# Interface changes in a minibinder against ribosomal protein L37e

The target was 50S ribosomal protein L37e, a component of the large ribosomal subunit. The modelled site ran across its strands and extended onto neighbouring loops and helices.

Target sequence: MGKIDDYIAANSLKPSSTLYHTNRNIEGTGKIRVLVPKSDGIARVEYKCPKCGHESYAEQGWKRPFSIKCAGCGTKIGVPKLKQQFKRDMKKGKA

Starting sequence of the 88-residue binder: SDVLEDQLDMPPEQVENLTPFELELIEEELTKVVAAGKSKKRYIFVKMMAKQAEKMMDKAKEKGLTVQYKGLKKIYNIAKDYIKDYNS

Computed backbone of the complex, before any changes:
Amino acid sequence: MGKIDDYIAANSLKPSSTLYHTNRNIEGTGKIRVLVPKSDGIARVEYKCPKCGHESYAEQGWKRPFSIKCAGCGTKIGVPKLKQQFKRDMKKGKA
Amino acid sequence: SDVLEDQLDMPPEQVENLTPFELELIEEELTKVVAAGKSKKRYIFVKMMAKQAEKMMDKAKEKGLTVQYKGLKKIYNIAKDYIKDYNS
Repeated sequence: MGKIDDYIAANSLKPSSTLYHTNRNIEGTGKIRVLVPKSDGIARVEYKCPKCGHESYAEQGWKRPFSIKCAGCGTKIGVPKLKQQFKRDMKKGKA
Repeated sequence: SDVLEDQLDMPPEQVENLTPFELELIEEELTKVVAAGKSKKRYIFVKMMAKQAEKMMDKAKEKGLTVQYKGLKKIYNIAKDYIKDYNS
């Protein structure tokens, strides 16, 4: 059903040929899926905007930290990073 | 690597979002990490991966998600073996 799955199938993309993949639910009913193949390093993005509900597919240059602007409302959509808070807590040693 | 930074960094309730494709990707990347040798930075990271994999395994079992459970078990075992070896 999705364009990312169509790409994987059409190109017989293997995990070993992939730089990055994520598939996340985000706040509200928002969603984001990102696939970056090694062959071209272009991020293939499917999202549902958590603010306006716009659903779209896009391709953009792969960069970190990853984000994409919603084509419907312009809000910034990123991948939630739970691990960053965990690493901060471990570094501080929590008093 | 950058790939592993985000892969299991999700609430366990989202375990159904893991596909066979992603489970294989995580296993491959974790195998590279543990093969790179022993360091405190890798140890802390691998411990975090084991902890997350275990939580997600529990949720997958609760939801009857056999594919996710089996893939996460492989990931968990790789991490646990490294931790055991590091502490030996």

All structures were predicted, and every effect described came from a computed assessment of the interface, not from measurement. Each variant was made from, and compared with, the best design at that point, called the parent.

## The first two helices

D2W replaced a first-helix aspartate that lay against target R64 and formed a salt bridge with it. Predicted binding strength seemed level with the parent's, and the change was not kept. Tryptophan still touched R64, whose salt bridging passed from binder D2 and E5 to D6, perhaps offsetting the lost charge.

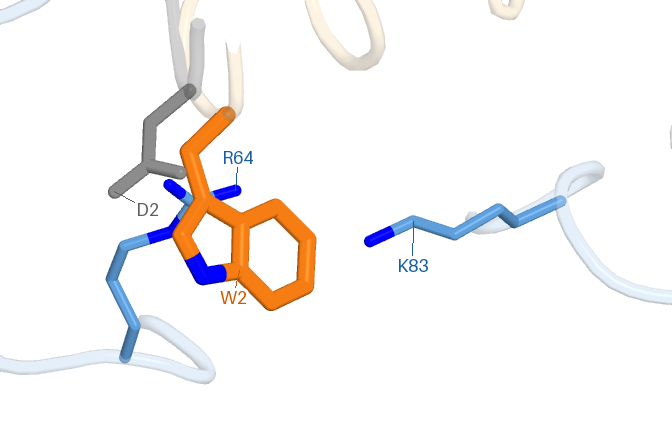
D2W beside target R64 and K83, with the old side chain in gray, the new one in orange and target residues in blue. The close-ups each come from a single predicted structure, whose polar contacts are dashed; the text counts only contacts that most of the models share.

Q7F changed a first-helix glutamine that hydrogen-bonded to the backbone of target H21. The modelled interface bound far better, and this variant became the parent. Phenylalanine only grazed target R24, but the pose shifted, bringing binder D2 and V3 against target Y20 and binder E28 against target P15. The benefit probably came from this repositioning more than from the ring's own contact.

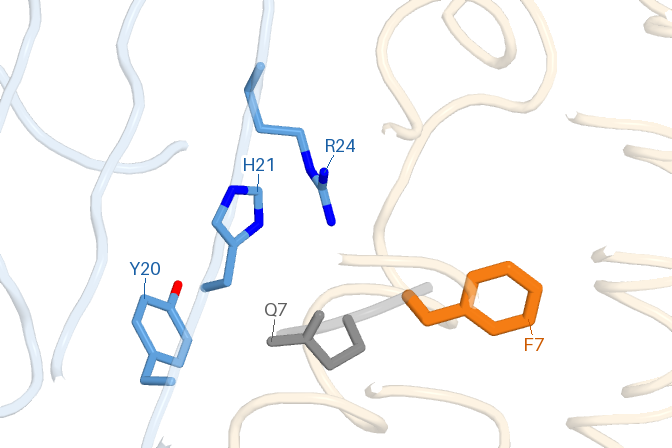
Q7F with target Y20, H21 and R24.

L25F enlarged a second-helix leucine that rested on target P15 and T18. The variant roughly kept its predicted affinity and was set aside. The ring additionally reached target L19, Y20 and H21, but contacts of binder V3 with target Y20 and binder E28 with target S16 disappeared, possibly cancelling the gain.

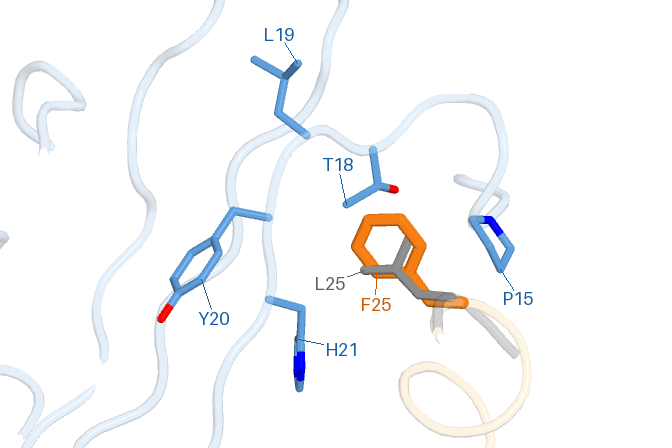
L25F with target P15, T18, L19, Y20 and H21.

V3W replaced a first-helix valine that touched target Y20. Swapped into the parent, the change greatly impaired predicted binding and was dropped. Tryptophan spread over target T18, Y20 and H21, while binder D2 lost its packing against target Y20 and R64, and binder D9 against target K81. The bulky ring may have displaced its neighbours.

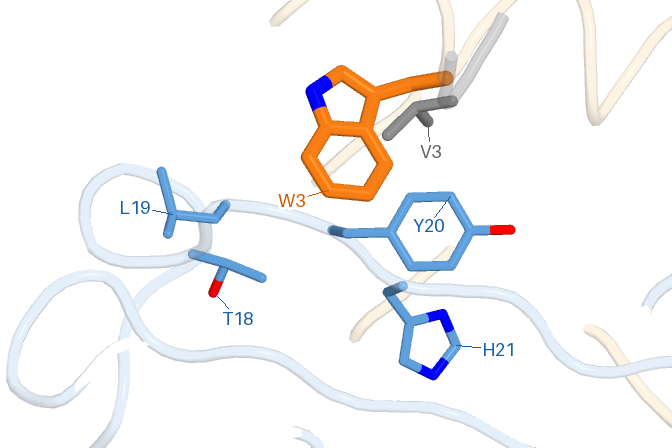
V3W with target T18, L19, Y20 and H21.

## The amino terminus and connecting loop

S1E placed an acid at the binder's first residue, where serine had made no lasting target contact. The variant was expected to bind about as tightly as the parent and was not retained. Glutamate found no steady partner either, which probably explained the indifference.

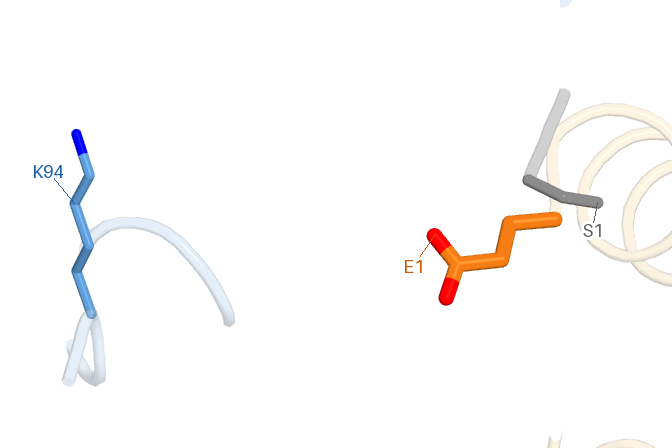
S1E with target K94.

Q14Y+K41Q altered a loop glutamine that lay against target N25 and hydrogen-bonded to its backbone, and a third-helix lysine that brushed target G93 and K94. Computed affinity was severely compromised, and the parent stood. Tyrosine bonded to the backbone of target N23 and touched target L82, while binder Q41 had no stable contact. Binder D6, M10 and N17 lost interactions with target R24 or N23. A rearranged loop was a plausible cause, although neither change was tested alone.

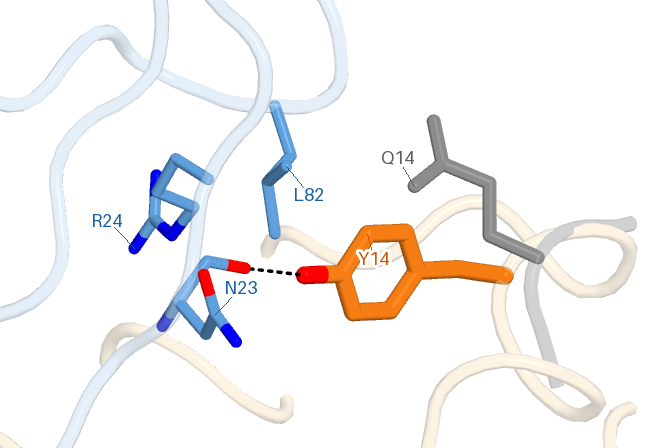
Q14Y with target N23, R24 and L82, the old binder superimposed on the new pose.

## The helical faces

F21M changed a second-helix phenylalanine nestled among target I8, L13, K14, P15, T18, H21 and L35. Predicted binding strength seemed lower than the parent's, so phenylalanine stayed. Methionine no longer reached target T18, H21 or L35, suggesting that a slender, flexible chain filled this largely nonpolar patch less well than a ring.

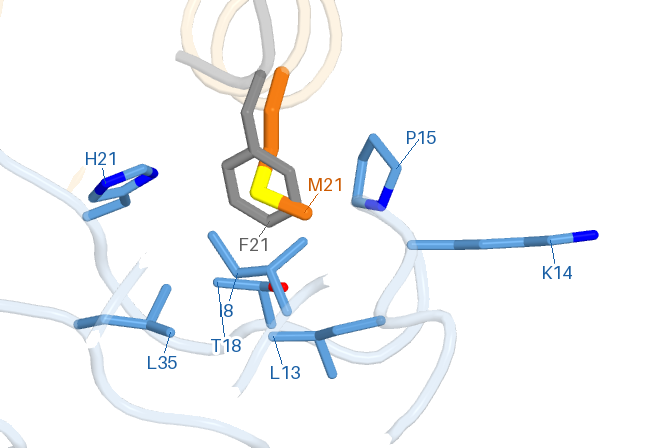
F21M among target I8, L13, K14, P15, T18, H21 and L35.

D6V+F21Y added a hydroxyl to that same ring and removed a first-helix aspartate that hydrogen-bonded to target Y20, T22 and R24 and paired with target R64. The modelled interface bound far worse, and both changes were discarded. Valine touched Y20 and T22 without those polar bonds. Tyrosine bonded to target T18 and the K14 backbone but lost target H21 and L35. Either the missing acid or a hydroxyl in nonpolar surroundings could have been responsible.

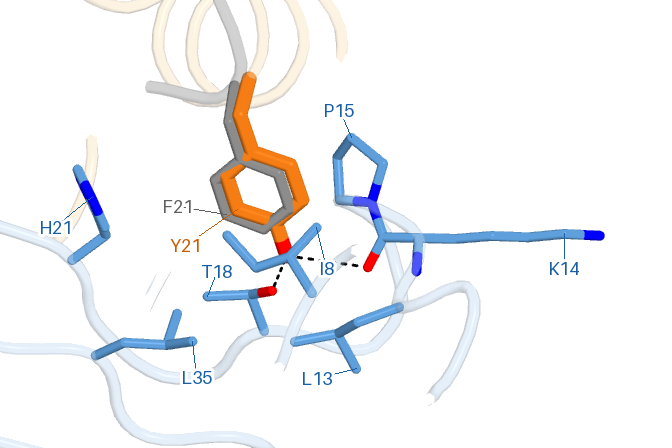
F21Y among target I8, L13, K14, P15, T18, H21 and L35.

E5D shortened a first-helix glutamate that had no persistent target contact in the parent. The variant essentially kept its predicted affinity and was not adopted. Aspartate merely skimmed target K87, consistent with a peripheral position where the acid's length mattered little.

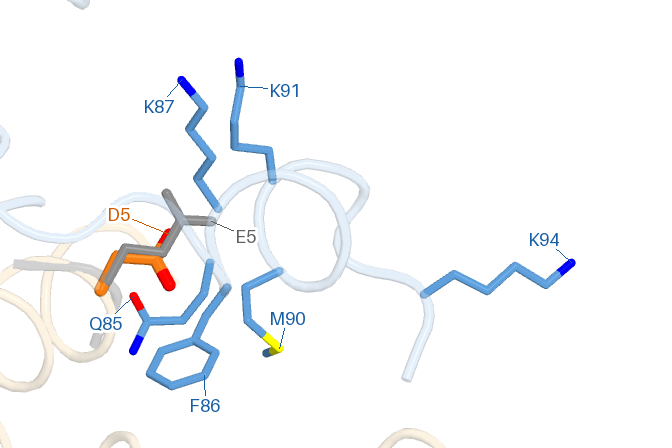
E5D near target Q85, F86, K87, M90, K91 and K94.

## The loop and its flanking helices

M10H+Q14N changed two loop residues, a methionine resting on target R24 and the glutamine bonded to the backbone of target N25. Together they did not appreciably alter predicted binding, and neither was kept. Histidine still lay against R24, whereas the shorter asparagine scarcely reached N25. The glutamine's hydrogen bond thus appeared dispensable in this setting.

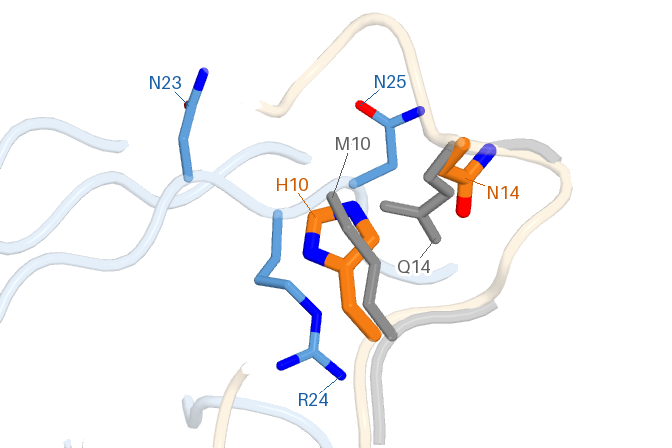
M10H+Q14N with target N23, R24 and N25.

D9N neutralized a first-helix aspartate that touched target K81 and L82 and bonded to the L82 backbone. The variant was expected to bind about as tightly as the parent, which remained in place. Asparagine preserved the packing, bonded to the backbones of target P80 and K81, and engaged target R24 through its own backbone. Hydrogen bonding may have mattered more here than charge.

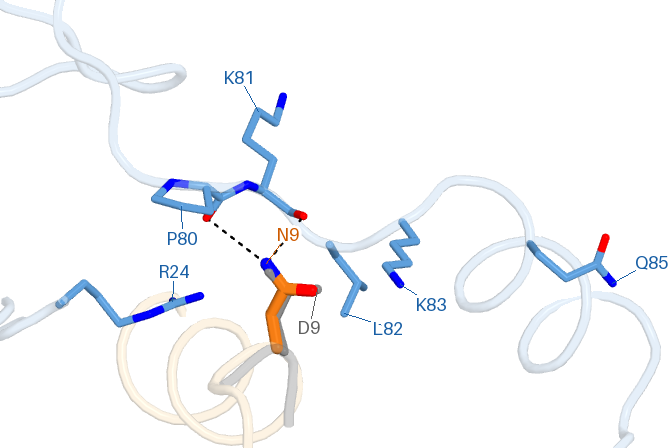
D9N with target R24, P80, K81, L82 and K83.

M10Q+L25F replaced the loop methionine lying on target R24 and the second-helix leucine lying on target P15 and T18. Computed affinity was greatly improved, and both changes passed into the new parent. Glutamine stayed against R24, and phenylalanine again extended to target L19, Y20 and H21. A backbone hydrogen bond to R24 moved from binder D6 to D9, but that had also happened in neutral variants. Since L25F alone had been neutral, the gain reflected either M10Q or the combination; the contacts did not explain its size.

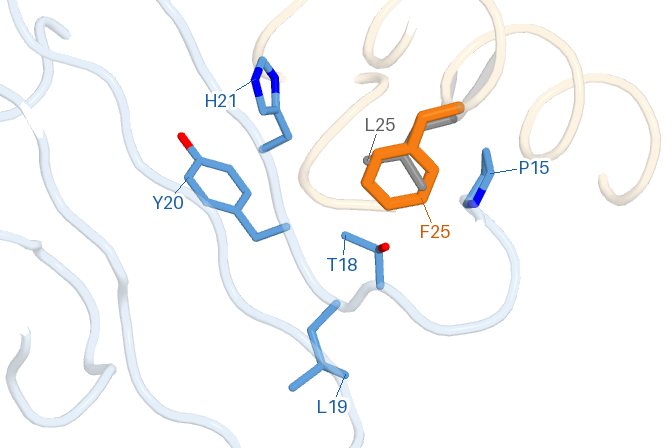
L25F, from M10Q+L25F, with target P15, T18, L19, Y20 and H21.

F25D put a small acid in place of the ring covering target P15, T18, L19, Y20 and H21. Predicted binding strength seemed far lower than the parent's, and the change was rejected. Aspartate hydrogen-bonded to T18 and H21 but lost L19 and Y20, and binder D9 and Q10 lost interactions with target R24. The new bonds probably could not repay the reduced packing and the cost of partly burying a charge.

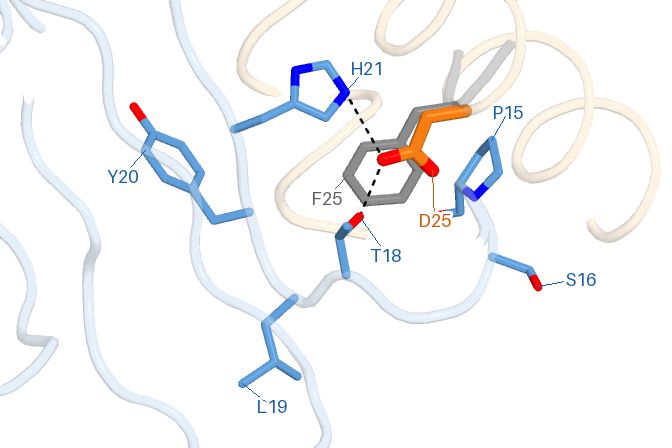
F25D with target P15, S16, T18, L19, Y20 and H21.

D6R+F21Y reversed the charge of the aspartate that now bonded to target T22 and paired with target R24, and modified the ring seated in the patch around target I8, L13 and L35. The modelled interface bound far worse, so the parent was retained. Arginine touched target Y20 and L82 but approached the like charge of target R64. Tyrosine again bonded to target T18 and the K14 backbone, this time keeping H21 and L35. Repulsion was plausible, but both variants that altered binder D6 also carried F21Y, so the effects could not be separated.

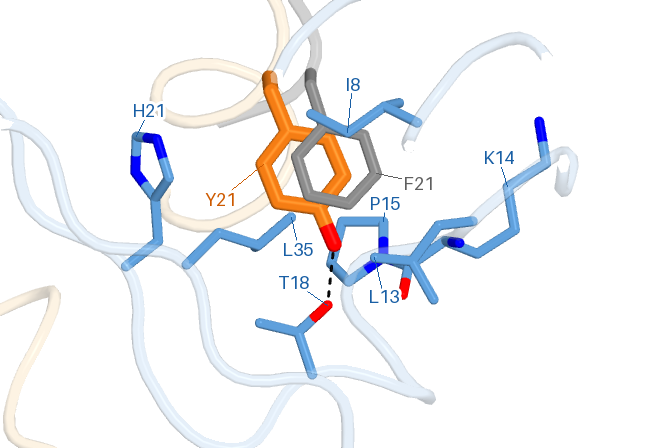
F21Y, from D6R+F21Y, among target I8, L13, K14, P15, T18, H21 and L35.

D2T replaced the first-helix aspartate that touched target Y20 and formed a salt bridge with target R64. The variant kept about the same predicted affinity and was not carried forward. Threonine touched both residues without the salt bridge, suggesting, as D2W had, that this charge was unnecessary.

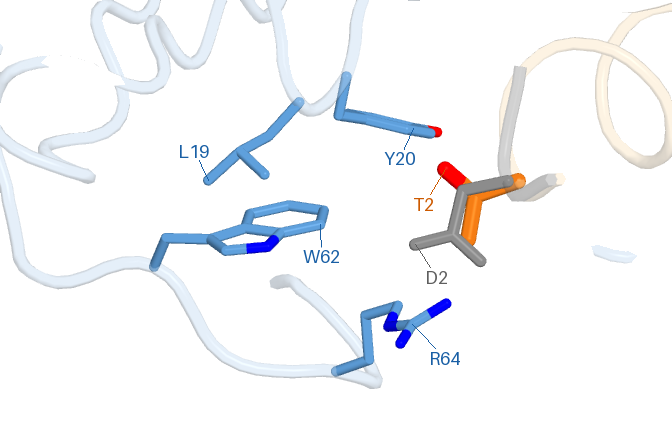
D2T with target L19, Y20, W62 and R64.

E22G removed a second-helix side chain that leaned on target H21. Swapped into the parent, the change boosted predicted binding and was kept. Glycine hardly contacted H21, but binder V3 regained target Y20, binder D9 settled against target R24, and binder Q10 traded its packing on R24 for a bond to the target N23 backbone. Removing bulk or charge may have let the surrounding interface seat better, despite glycine's usual cost in a helix.

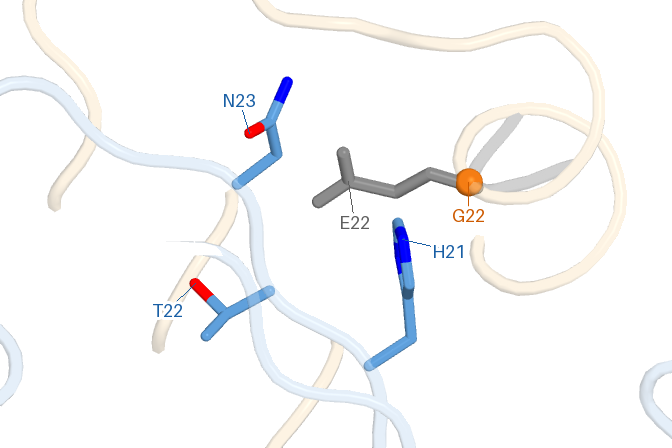
E22G with target H21, T22 and N23.

## The whole interface

The best design was Q7F+M10Q+E22G+L25F. It was predicted to bind far better than the starting design, and its interface was modelled with confidence.

Final sequence: SDVLEDFLDQPPEQVENLTPFGLEFIEEELTKVVAAGKSKKRYIFVKMMAKQAEKMMDKAKEKGLTVQYKGLKKIYNIAKDYIKDYNS

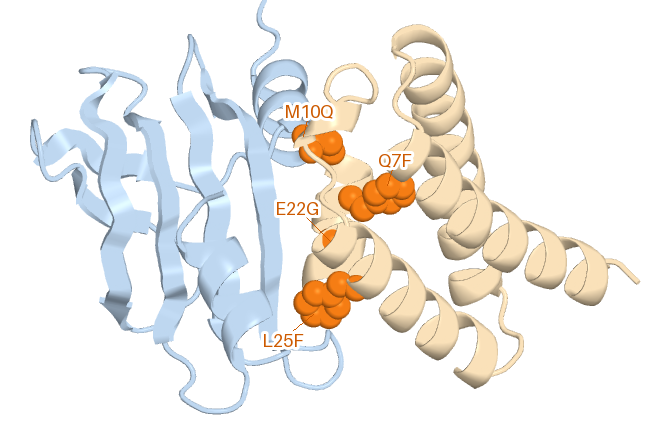
The final complex, with the target in pale blue, the binder in pale orange and side chains differing from the start as orange spheres.

The predictions favored two phenylalanines on the binder's second helix: F21 in the patch around target I8, L13 and L35, and F25 across target P15 and T18 through H21, the latter an improvement only when introduced with Q10. Polar residues carried much of the rest, with binder D6, D9 and Q10 engaging target T22 through R24, and D9 also reaching target K81 through K83. Asparagine served about equally at position 9. Phenylalanine at 7 and glycine at 22 were favored, apparently for their effects on other contacts, while positions 1, 2 and 5 tolerated the changes tried.

The predictions disfavored tryptophan at binder position 3, methionine at 21 and aspartate at 25. They also disfavored Q14Y+K41Q, and replacing D6 together with F21Y. Extra contacts at a changed residue did not by themselves improve predicted binding, and often came with losses elsewhere in the interface.